The binder covers a mixed surface on its target: one part helix, one part strand, and the loops between them. Acidic side chains and histidines line one side, while exposed aromatic rings and a few greasy strand residues offer flatter, less polar ground. A good partner therefore has to answer both charge and aromatic surface.

The target was the Phage-Barnase-EndoU-ColicinE5/D-RelE like nuclease 2 domain-containing protein from Candidatus Hakubella thermalkaliphila, possibly one domain of it. The binder was a nanobody, which grips mainly through three loops, CDR1, CDR2 and CDR3. Every structure and every verdict on binding here was computed; nothing was measured. Residues are numbered sequentially along each chain shown.

Target sequence: MRHKQSKLLSVPRKFLVKDPRGKEVILTEAGWVEHILADHGELASYLEYLEQTITDPDRIYKSQWDNASELYLRRSSIATGPFQGYHIVVVVRWCLESLRLIGVVTTGYVTSDDKIGGELRWQRSNQ
Starting binder sequence: QVQLVESGGGLVQAGGSLRLSCAASRRIPDPFVMAWFRQAPGKEREFVAKIAWITGFATYGDSVKGRFTISRDNAEYLVYLQMDSLKPEDTAVYYCAAYDTILARFTPEKYQYWGQGTQVTVSS

This is the structural model for those sequences.
């Protein structure tokens, strides 16, 4: 059995935060530049919204296309601008490295549709 | 599966304008990026423009920037390419293409869906 330090935790990152379930999620600098901005350049000023979608989502869904991925939804969090009233979605792929479970952000986008994925895995409690 | 069908190609004189359309066979999912490519005889396929489906954010290839405009109609599942100030060098088969930004991380080809192409010929 091989045990190695997690390479994900040693690369440059935009954030490493915990979701409401206590699970660690990383957005690497490479993930930000090469995936999110490459596909969705309109999100260049929205990094804090993406982070908030991980730490304070409304719902978390299983991906319909990849069993190791989940979709984090935060509703209507954009206060101004062309995406006012849109929901933010962040897609996370779960990886096990050196016995440490880490979610890696693979992409993000905005949507007006709040029914975005498969099985509901987590939902914000009523307060 | 999504099927893409281009239309609007034809013969136009230099300096003229033409609008291409791409119809999708079903509702386009929000994380999609829609794009136009072109290929002239004997040349490699060239990126023309792309648009993030839900937001309308557009990016252009250097050779068409300022002359071409990509847009979409979410309700009708249509993508347009408005081509102005056309030059003979714009003569090509134009292809509509798309990818799901979620699935693109798991495929060797980024663009998963392609139309059959429409011919644009710009005469001098």

In the starting model, binder Tyr99 and Lys110 in CDR3 both engaged target Asp39, by a hydrogen bond and a salt bridge. In CDR2, Thr55 hydrogen-bonded to target Glu42, and Ile54 lay against target Tyr86 and Val110. Each trial below changed the best design so far.

Trial 1 paired two replacements, Val33 to Ile in CDR1 and Leu103 to Met in CDR3. Val33 had only grazed target Asp39; Leu103 had rested on target Trp65. If both were engineered into this binder, the target was predicted to find it an essentially unchanged partner, so the starting design stayed in place. Ile33 made fuller contact with Asp39 and Met103 kept Trp65, but Ile54 lost Val110 and Thr101 lost His40. Probably these small shifts between similar greasy side chains offset one another.

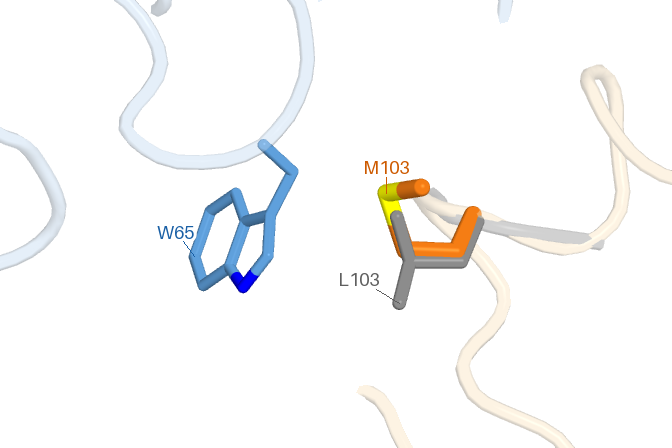
Leu103 to Met beside target Trp65, with the old side chain in gray, the new one in orange and the target residue in blue. Only one of the repeated predictions is pictured each time, with dashes for its possible hydrogen bonds; the discussion ignores those that don't recur across predictions.

Trial 2 combined Tyr99 to Pro with Leu103 to Phe, both in CDR3. Tyr99 had hydrogen-bonded to target Asp39, and Leu103 had covered Trp65. Under this double variant, interaction with the target was predicted to be strongly disfavoured, and the design was not carried forward. The model gave no trustworthy placement, so new contacts could not be read. Proline cannot supply tyrosine's side-chain hydrogen bond, a likely part of the loss, though the two replacements were not separated.

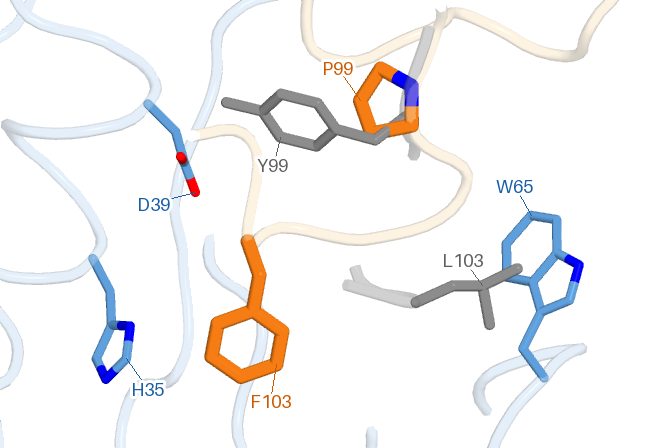
Tyr99 to Pro and Leu103 to Phe, laid onto the earlier design's pose, with target His35, Asp39 and Trp65.

Trial 3 joined Pro31 to Asn in CDR1 with Leu103 to Arg in CDR3. Pro31 had touched target Tyr109, and Leu103 had touched Trp65. One would have expected this variant, compared with the running best, to bind the target more tightly, and it became the best design so far. Asn31 and Arg103 kept the same two neighbours, while Thr101 lost its hydrogen bond to target His40. The contacts do not explain the gain; arginine's positive charge may suit the aromatic face of Trp65.

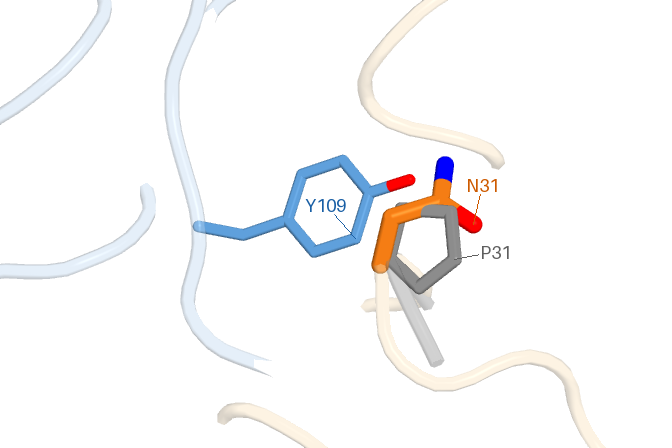
Pro31 to Asn beside target Tyr109.

Trial 4 brought Tyr99 to Leu and Asp100 to Thr, neighbours in CDR3. Tyr99 still held Asp39 by a hydrogen bond, and Asp100 lightly touched Trp65. Probably, the pair left the binder binding the target far less tightly, by prediction, and it was dropped. No reliable pose emerged. Leucine has no polar group with which to replace tyrosine's hydrogen bond, which may have contributed, but the share of each replacement is unknown.

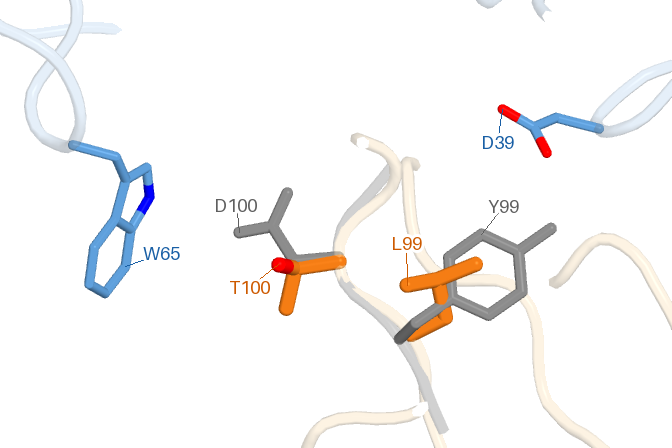
Tyr99 to Leu and Asp100 to Thr, laid onto the earlier design's pose, with target Asp39 and Trp65.

Trial 5 made Thr55 to Asn in CDR2 and Asp100 to Ile in CDR3. Thr55 had hydrogen-bonded to target Glu42 and also touched Phe83; Asp100 had only skimmed Trp65. If these were engineered into this binder, the target was predicted to find it a much looser partner, so the previous design stood. The interface could not be modelled with confidence. Ile100 swapped a charged side chain for a greasy one, a possible cause, but Asn55 could equally have done the harm.

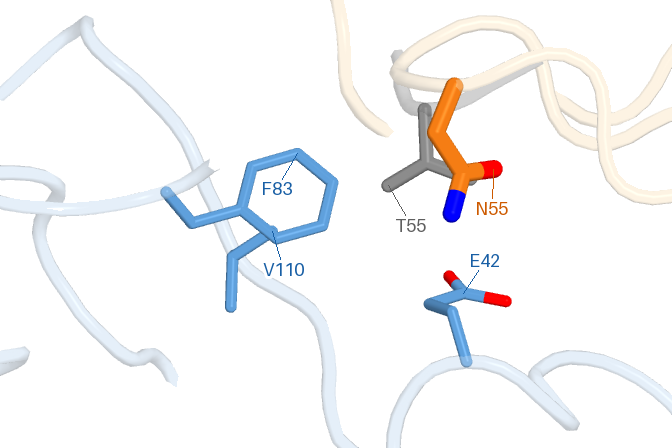
Thr55 to Asn, with target Glu42, Phe83 and Val110.

Trial 6 tested a single replacement, Phe57 to Asn in CDR2. The phenylalanine had lain against target Gly41 and Glu42. Under this variant, interaction with the target was predicted to be practically unaffected, and the best design so far was kept. Asn57 gave up Gly41 but formed a hydrogen bond to Glu42. The new polar contact probably made up for the lost aromatic surface.

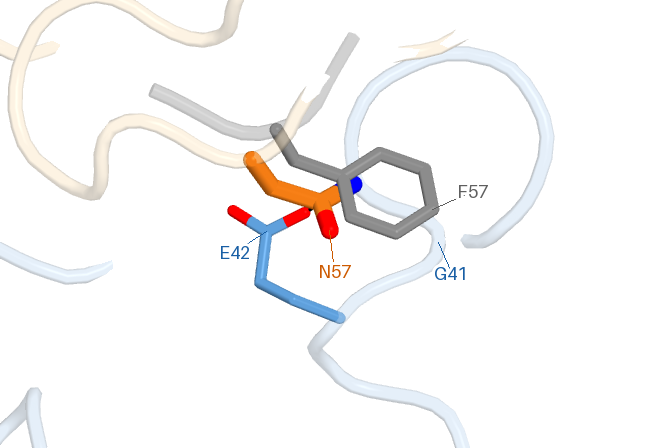
Phe57 to Asn, with target Gly41 and Glu42.

Trial 7 tested Arg105 to Asn in CDR3. Arg105 had hydrogen-bonded to target His35 and rested against it. One would have expected this variant, compared with the running best, to bind the target about as tightly, and nothing was carried forward. The shorter Asn105 only brushed His35, Thr106 and Thr107. Arginine's reach to His35 therefore seemed to add little in this setting.

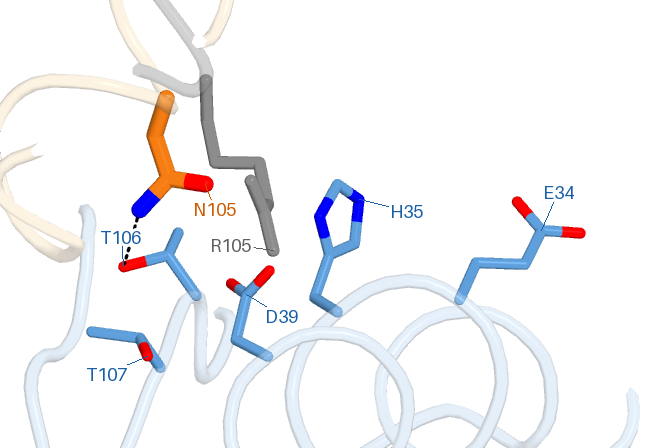
Arg105 to Asn, with target Glu34, His35, Asp39, Thr106 and Thr107.

Trial 8 tested Arg27 to Lys in CDR1. Arg27 had formed a salt bridge with target Asp113. Probably, the replacement left the binder binding the target about as tightly, by prediction, so the arginine stayed. Lys27 held no steady contact, although it kept the positive charge. That lone salt bridge was apparently worth little.

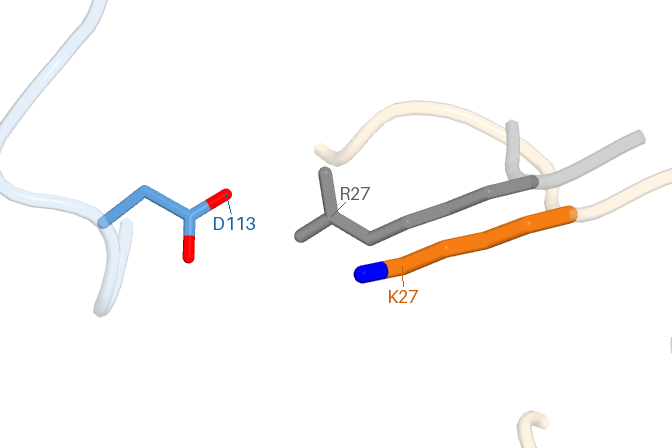
Arg27 to Lys beside target Asp113.

Trial 9 combined Asp30 to Thr in CDR1 with Lys110 to Pro in CDR3. Asp30 had hydrogen-bonded to target Thr111, and Lys110 had formed a salt bridge with Asp39. If both were engineered into this binder, the target was predicted to find it a far looser partner, and the design was set aside. No dependable pose was found. Proline carries no charge to pair with Asp39, a plausible source of trouble, though Thr30 cannot be cleared.

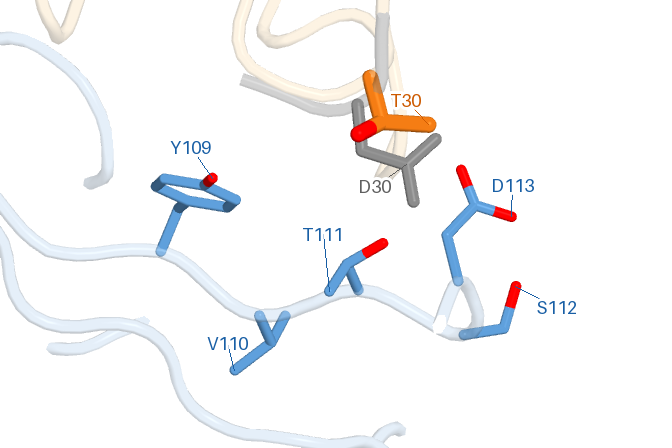
Asp30 to Thr, with target Tyr109, Val110, Thr111, Ser112 and Asp113.

Trial 10 made Arg103 to Tyr and Phe106 to Pro, both in CDR3. Arg103 had lain on target Trp65, and Phe106 on target Arg93. Under this variant, interaction with the target was predicted to be heavily disfavoured, so both original residues were retained. The new contacts could not be assigned. Proline offers less surface than phenylalanine and no aromatic ring, which may have mattered, but the pair leaves the cause open.

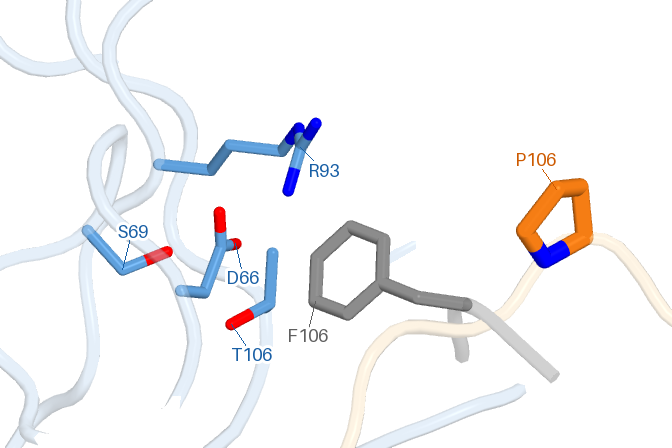
Phe106 to Pro, with target Asp66, Ser69, Arg93 and Thr106.

Trial 11 tested Ile54 to Met in CDR2. Ile54 had rested on target Tyr86 and Val110. One would have expected this variant, compared with the running best, to bind the target more tightly, and Met54 was carried forward. It kept both neighbours and added Thr111 and Ser112. The longer, still greasy side chain probably covered more of the surface.

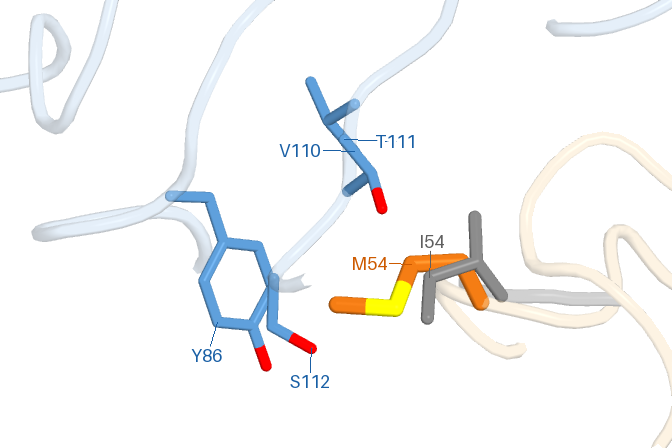
Ile54 to Met, with target Tyr86, Val110, Thr111 and Ser112.

Trial 12 tested Thr101 to Ile in CDR3. Thr101 had been in contact with target Asp39. Probably, the replacement left the binder binding the target less tightly, by prediction, and Thr101 was kept. Ile101 moved its contacts to His40 and Tyr109; Ile102 gained Trp65, while Phe106 lost Arg93. A greasy side chain was likely a poorer neighbour for the charged Asp39.

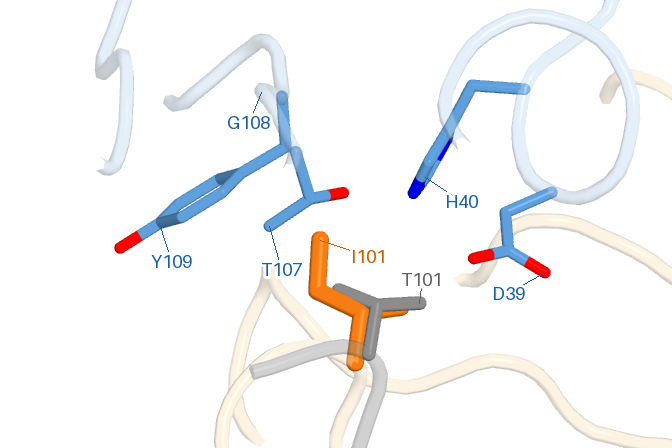
Thr101 to Ile, with target Asp39, His40, Thr107, Gly108 and Tyr109.

Trial 13 paired Arg27 to Glu with Asp30 to Tyr, both in CDR1. Arg27 had formed its salt bridge with target Asp113, and Asp30 its hydrogen bond to Thr111. If the pair were engineered into this binder, the target was predicted to find it a much looser partner, so neither was retained. No confident arrangement was available to inspect. Glu27 would bring negative charge towards Asp113, a likely penalty, although bulky Tyr30 might also have been to blame.

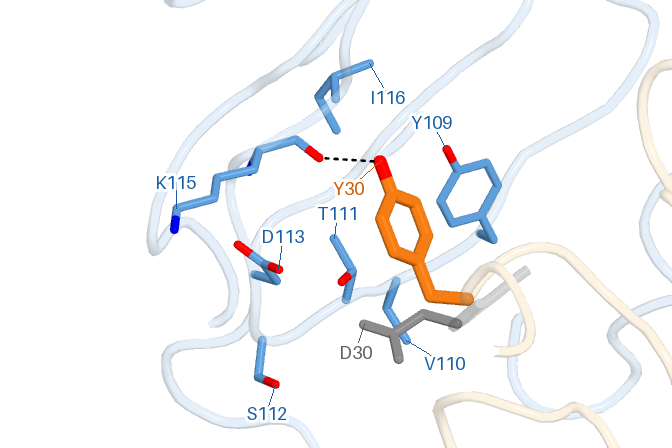
Asp30 to Tyr, with target Tyr109, Val110, Thr111, Ser112, Asp113, Lys115 and Ile116.

Trial 14 joined Arg103 to Tyr with Arg105 to Thr in CDR3. Arg103 had covered target Trp65; Arg105 had hydrogen-bonded to His35 and to the backbone of Thr106. Under this variant, interaction with the target was predicted to be disfavoured, and the best design so far remained. Tyr103 held no steady contact, and Thr105 kept only Thr106. Since Asn105 alone had cost little, the loss at Trp65 is the likelier cause, but it was not isolated.

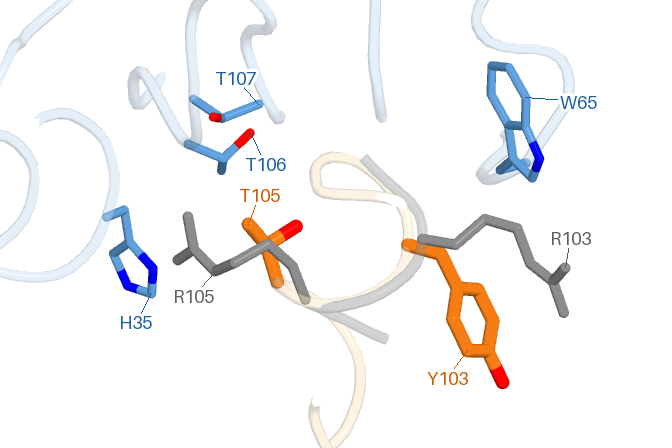
Arg103 to Tyr and Arg105 to Thr, with target His35, Trp65, Thr106 and Thr107.

Trial 15 made Thr101 to Tyr and Lys110 to Tyr, both in CDR3. Thr101 had touched target Asp39, and Lys110 had bridged to the same residue. One would have expected this variant, compared with the running best, to bind the target much more weakly, and it went no further. The pose was too uncertain to read. Losing the lysine's positive charge opposite Asp39 probably hurt, though the bulk of Tyr101 may have shared in it.

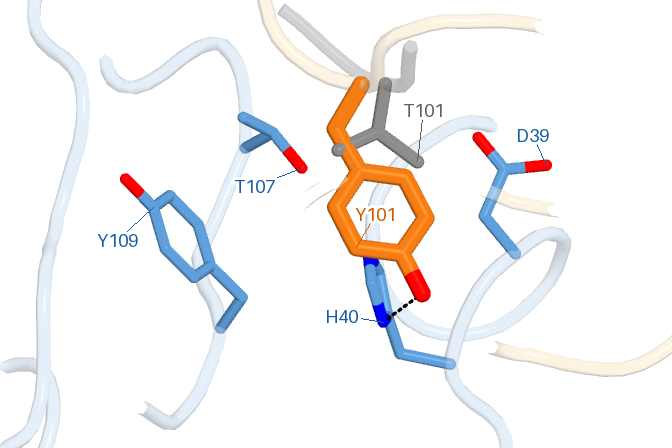
Thr101 to Tyr, with target Asp39, His40, Thr107 and Tyr109.

Trial 16 combined Arg27 to His in CDR1 with Ile102 to Ala in CDR3. Arg27 had its salt bridge with target Asp113, and Ile102 lay against Val91 and Tyr109. Probably, this left the binder binding the target far less tightly, by prediction, so the running best stood. His27 found no steady contact, and Ala102 only grazed its surroundings. Asp30 gained a hydrogen bond to Ser112 and Lys50 a salt bridge with Asp39, but Tyr99 lost its hydrogen bond to Asp39. Alanine's smaller greasy surface is the likelier culprit, since Lys27 had also lost its contact at little cost.

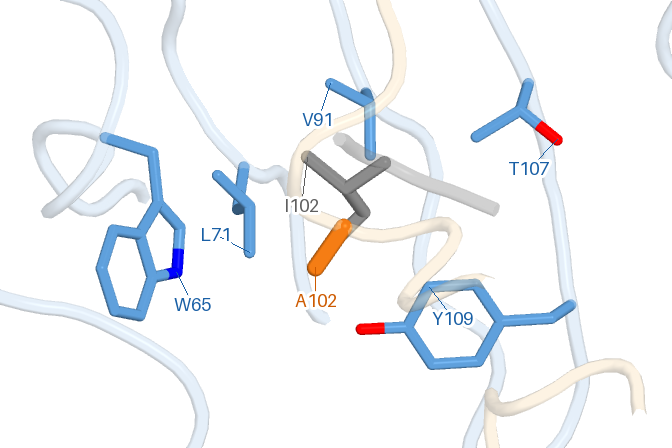
Ile102 to Ala, with target Trp65, Leu71, Val91, Thr107 and Tyr109.

Trial 17 brought Met54 to Lys in CDR2 and Ala104 to Pro in CDR3. Met54 had covered target Tyr86, Val110, Thr111 and Ser112; Ala104 had no steady contact. If both were engineered into this binder, the target was predicted to find it a much tighter partner, and the pair was carried forward. Lys54 kept Tyr86, Val110 and Thr111 and hydrogen-bonded to Ser112, while Pro104 settled on Trp65 and Asp66. Ile102 also gained Trp65, though Arg105 lost His35 and Phe106 lost Arg93. The added contacts probably outweighed those losses, but the credit cannot be divided.

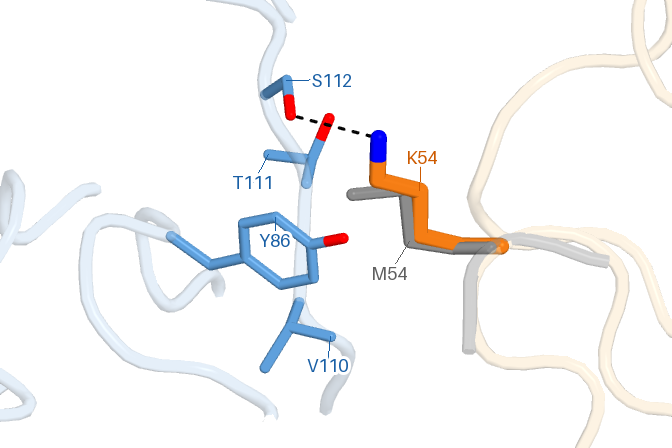
Met54 to Lys, with target Tyr86, Val110, Thr111 and Ser112.

That design was the overall best, predicted to be far better than the start. It differed by Asn31, Lys54, Arg103 and Pro104.

Final binder sequence: QVQLVESGGGLVQAGGSLRLSCAASRRIPDNFVMAWFRQAPGKEREFVAKIAWKTGFATYGDSVKGRFTISRDNAEYLVYLQMDSLKPEDTAVYYCAAYDTIRPRFTPEKYQYWGQGTQVTVSS

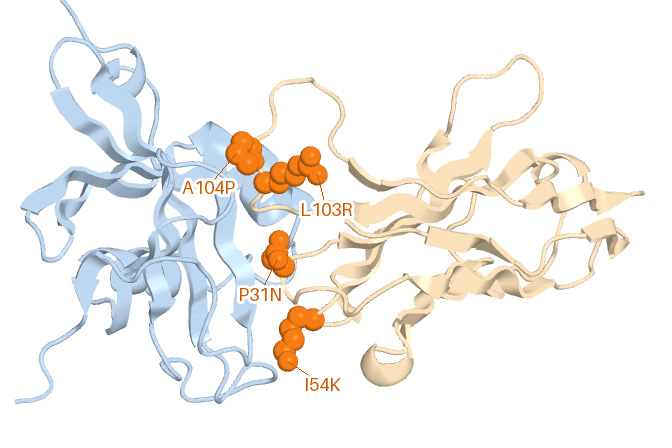
The whole final complex, with the target in pale blue, the binder in pale orange, and the side chains that differ from the start as orange spheres.

Taken together, the predictions favor a binder that meets target Asp39 with a hydrogen-bonding tyrosine at 99, a small polar threonine at 101 and a positive lysine at 110. Isoleucine at 101 was worse on its own; the losses at 99 and 110 always came in pairs, so they are suggestive only.

Around Trp65, they favor arginine at 103 and proline at 104, with a full-sized greasy side chain at 102 reaching Trp65, Val91 and Tyr109. Tyrosine at 103 and alanine at 102 are best avoided, though each was tested only alongside another change. At 54, a long side chain is preferred: methionine improved on isoleucine alone, and lysine came with the further gain.

It also seems prudent to keep Asp30 by Thr111, Thr55 by Glu42, Asp100 by Trp65, and the aromatic Phe106, although no trial isolated any of them. Positions 57 and 105 were more forgiving, each accepting asparagine, and 27 accepted lysine. An acidic residue at 27, facing Asp113, looks unwise but was not tested alone.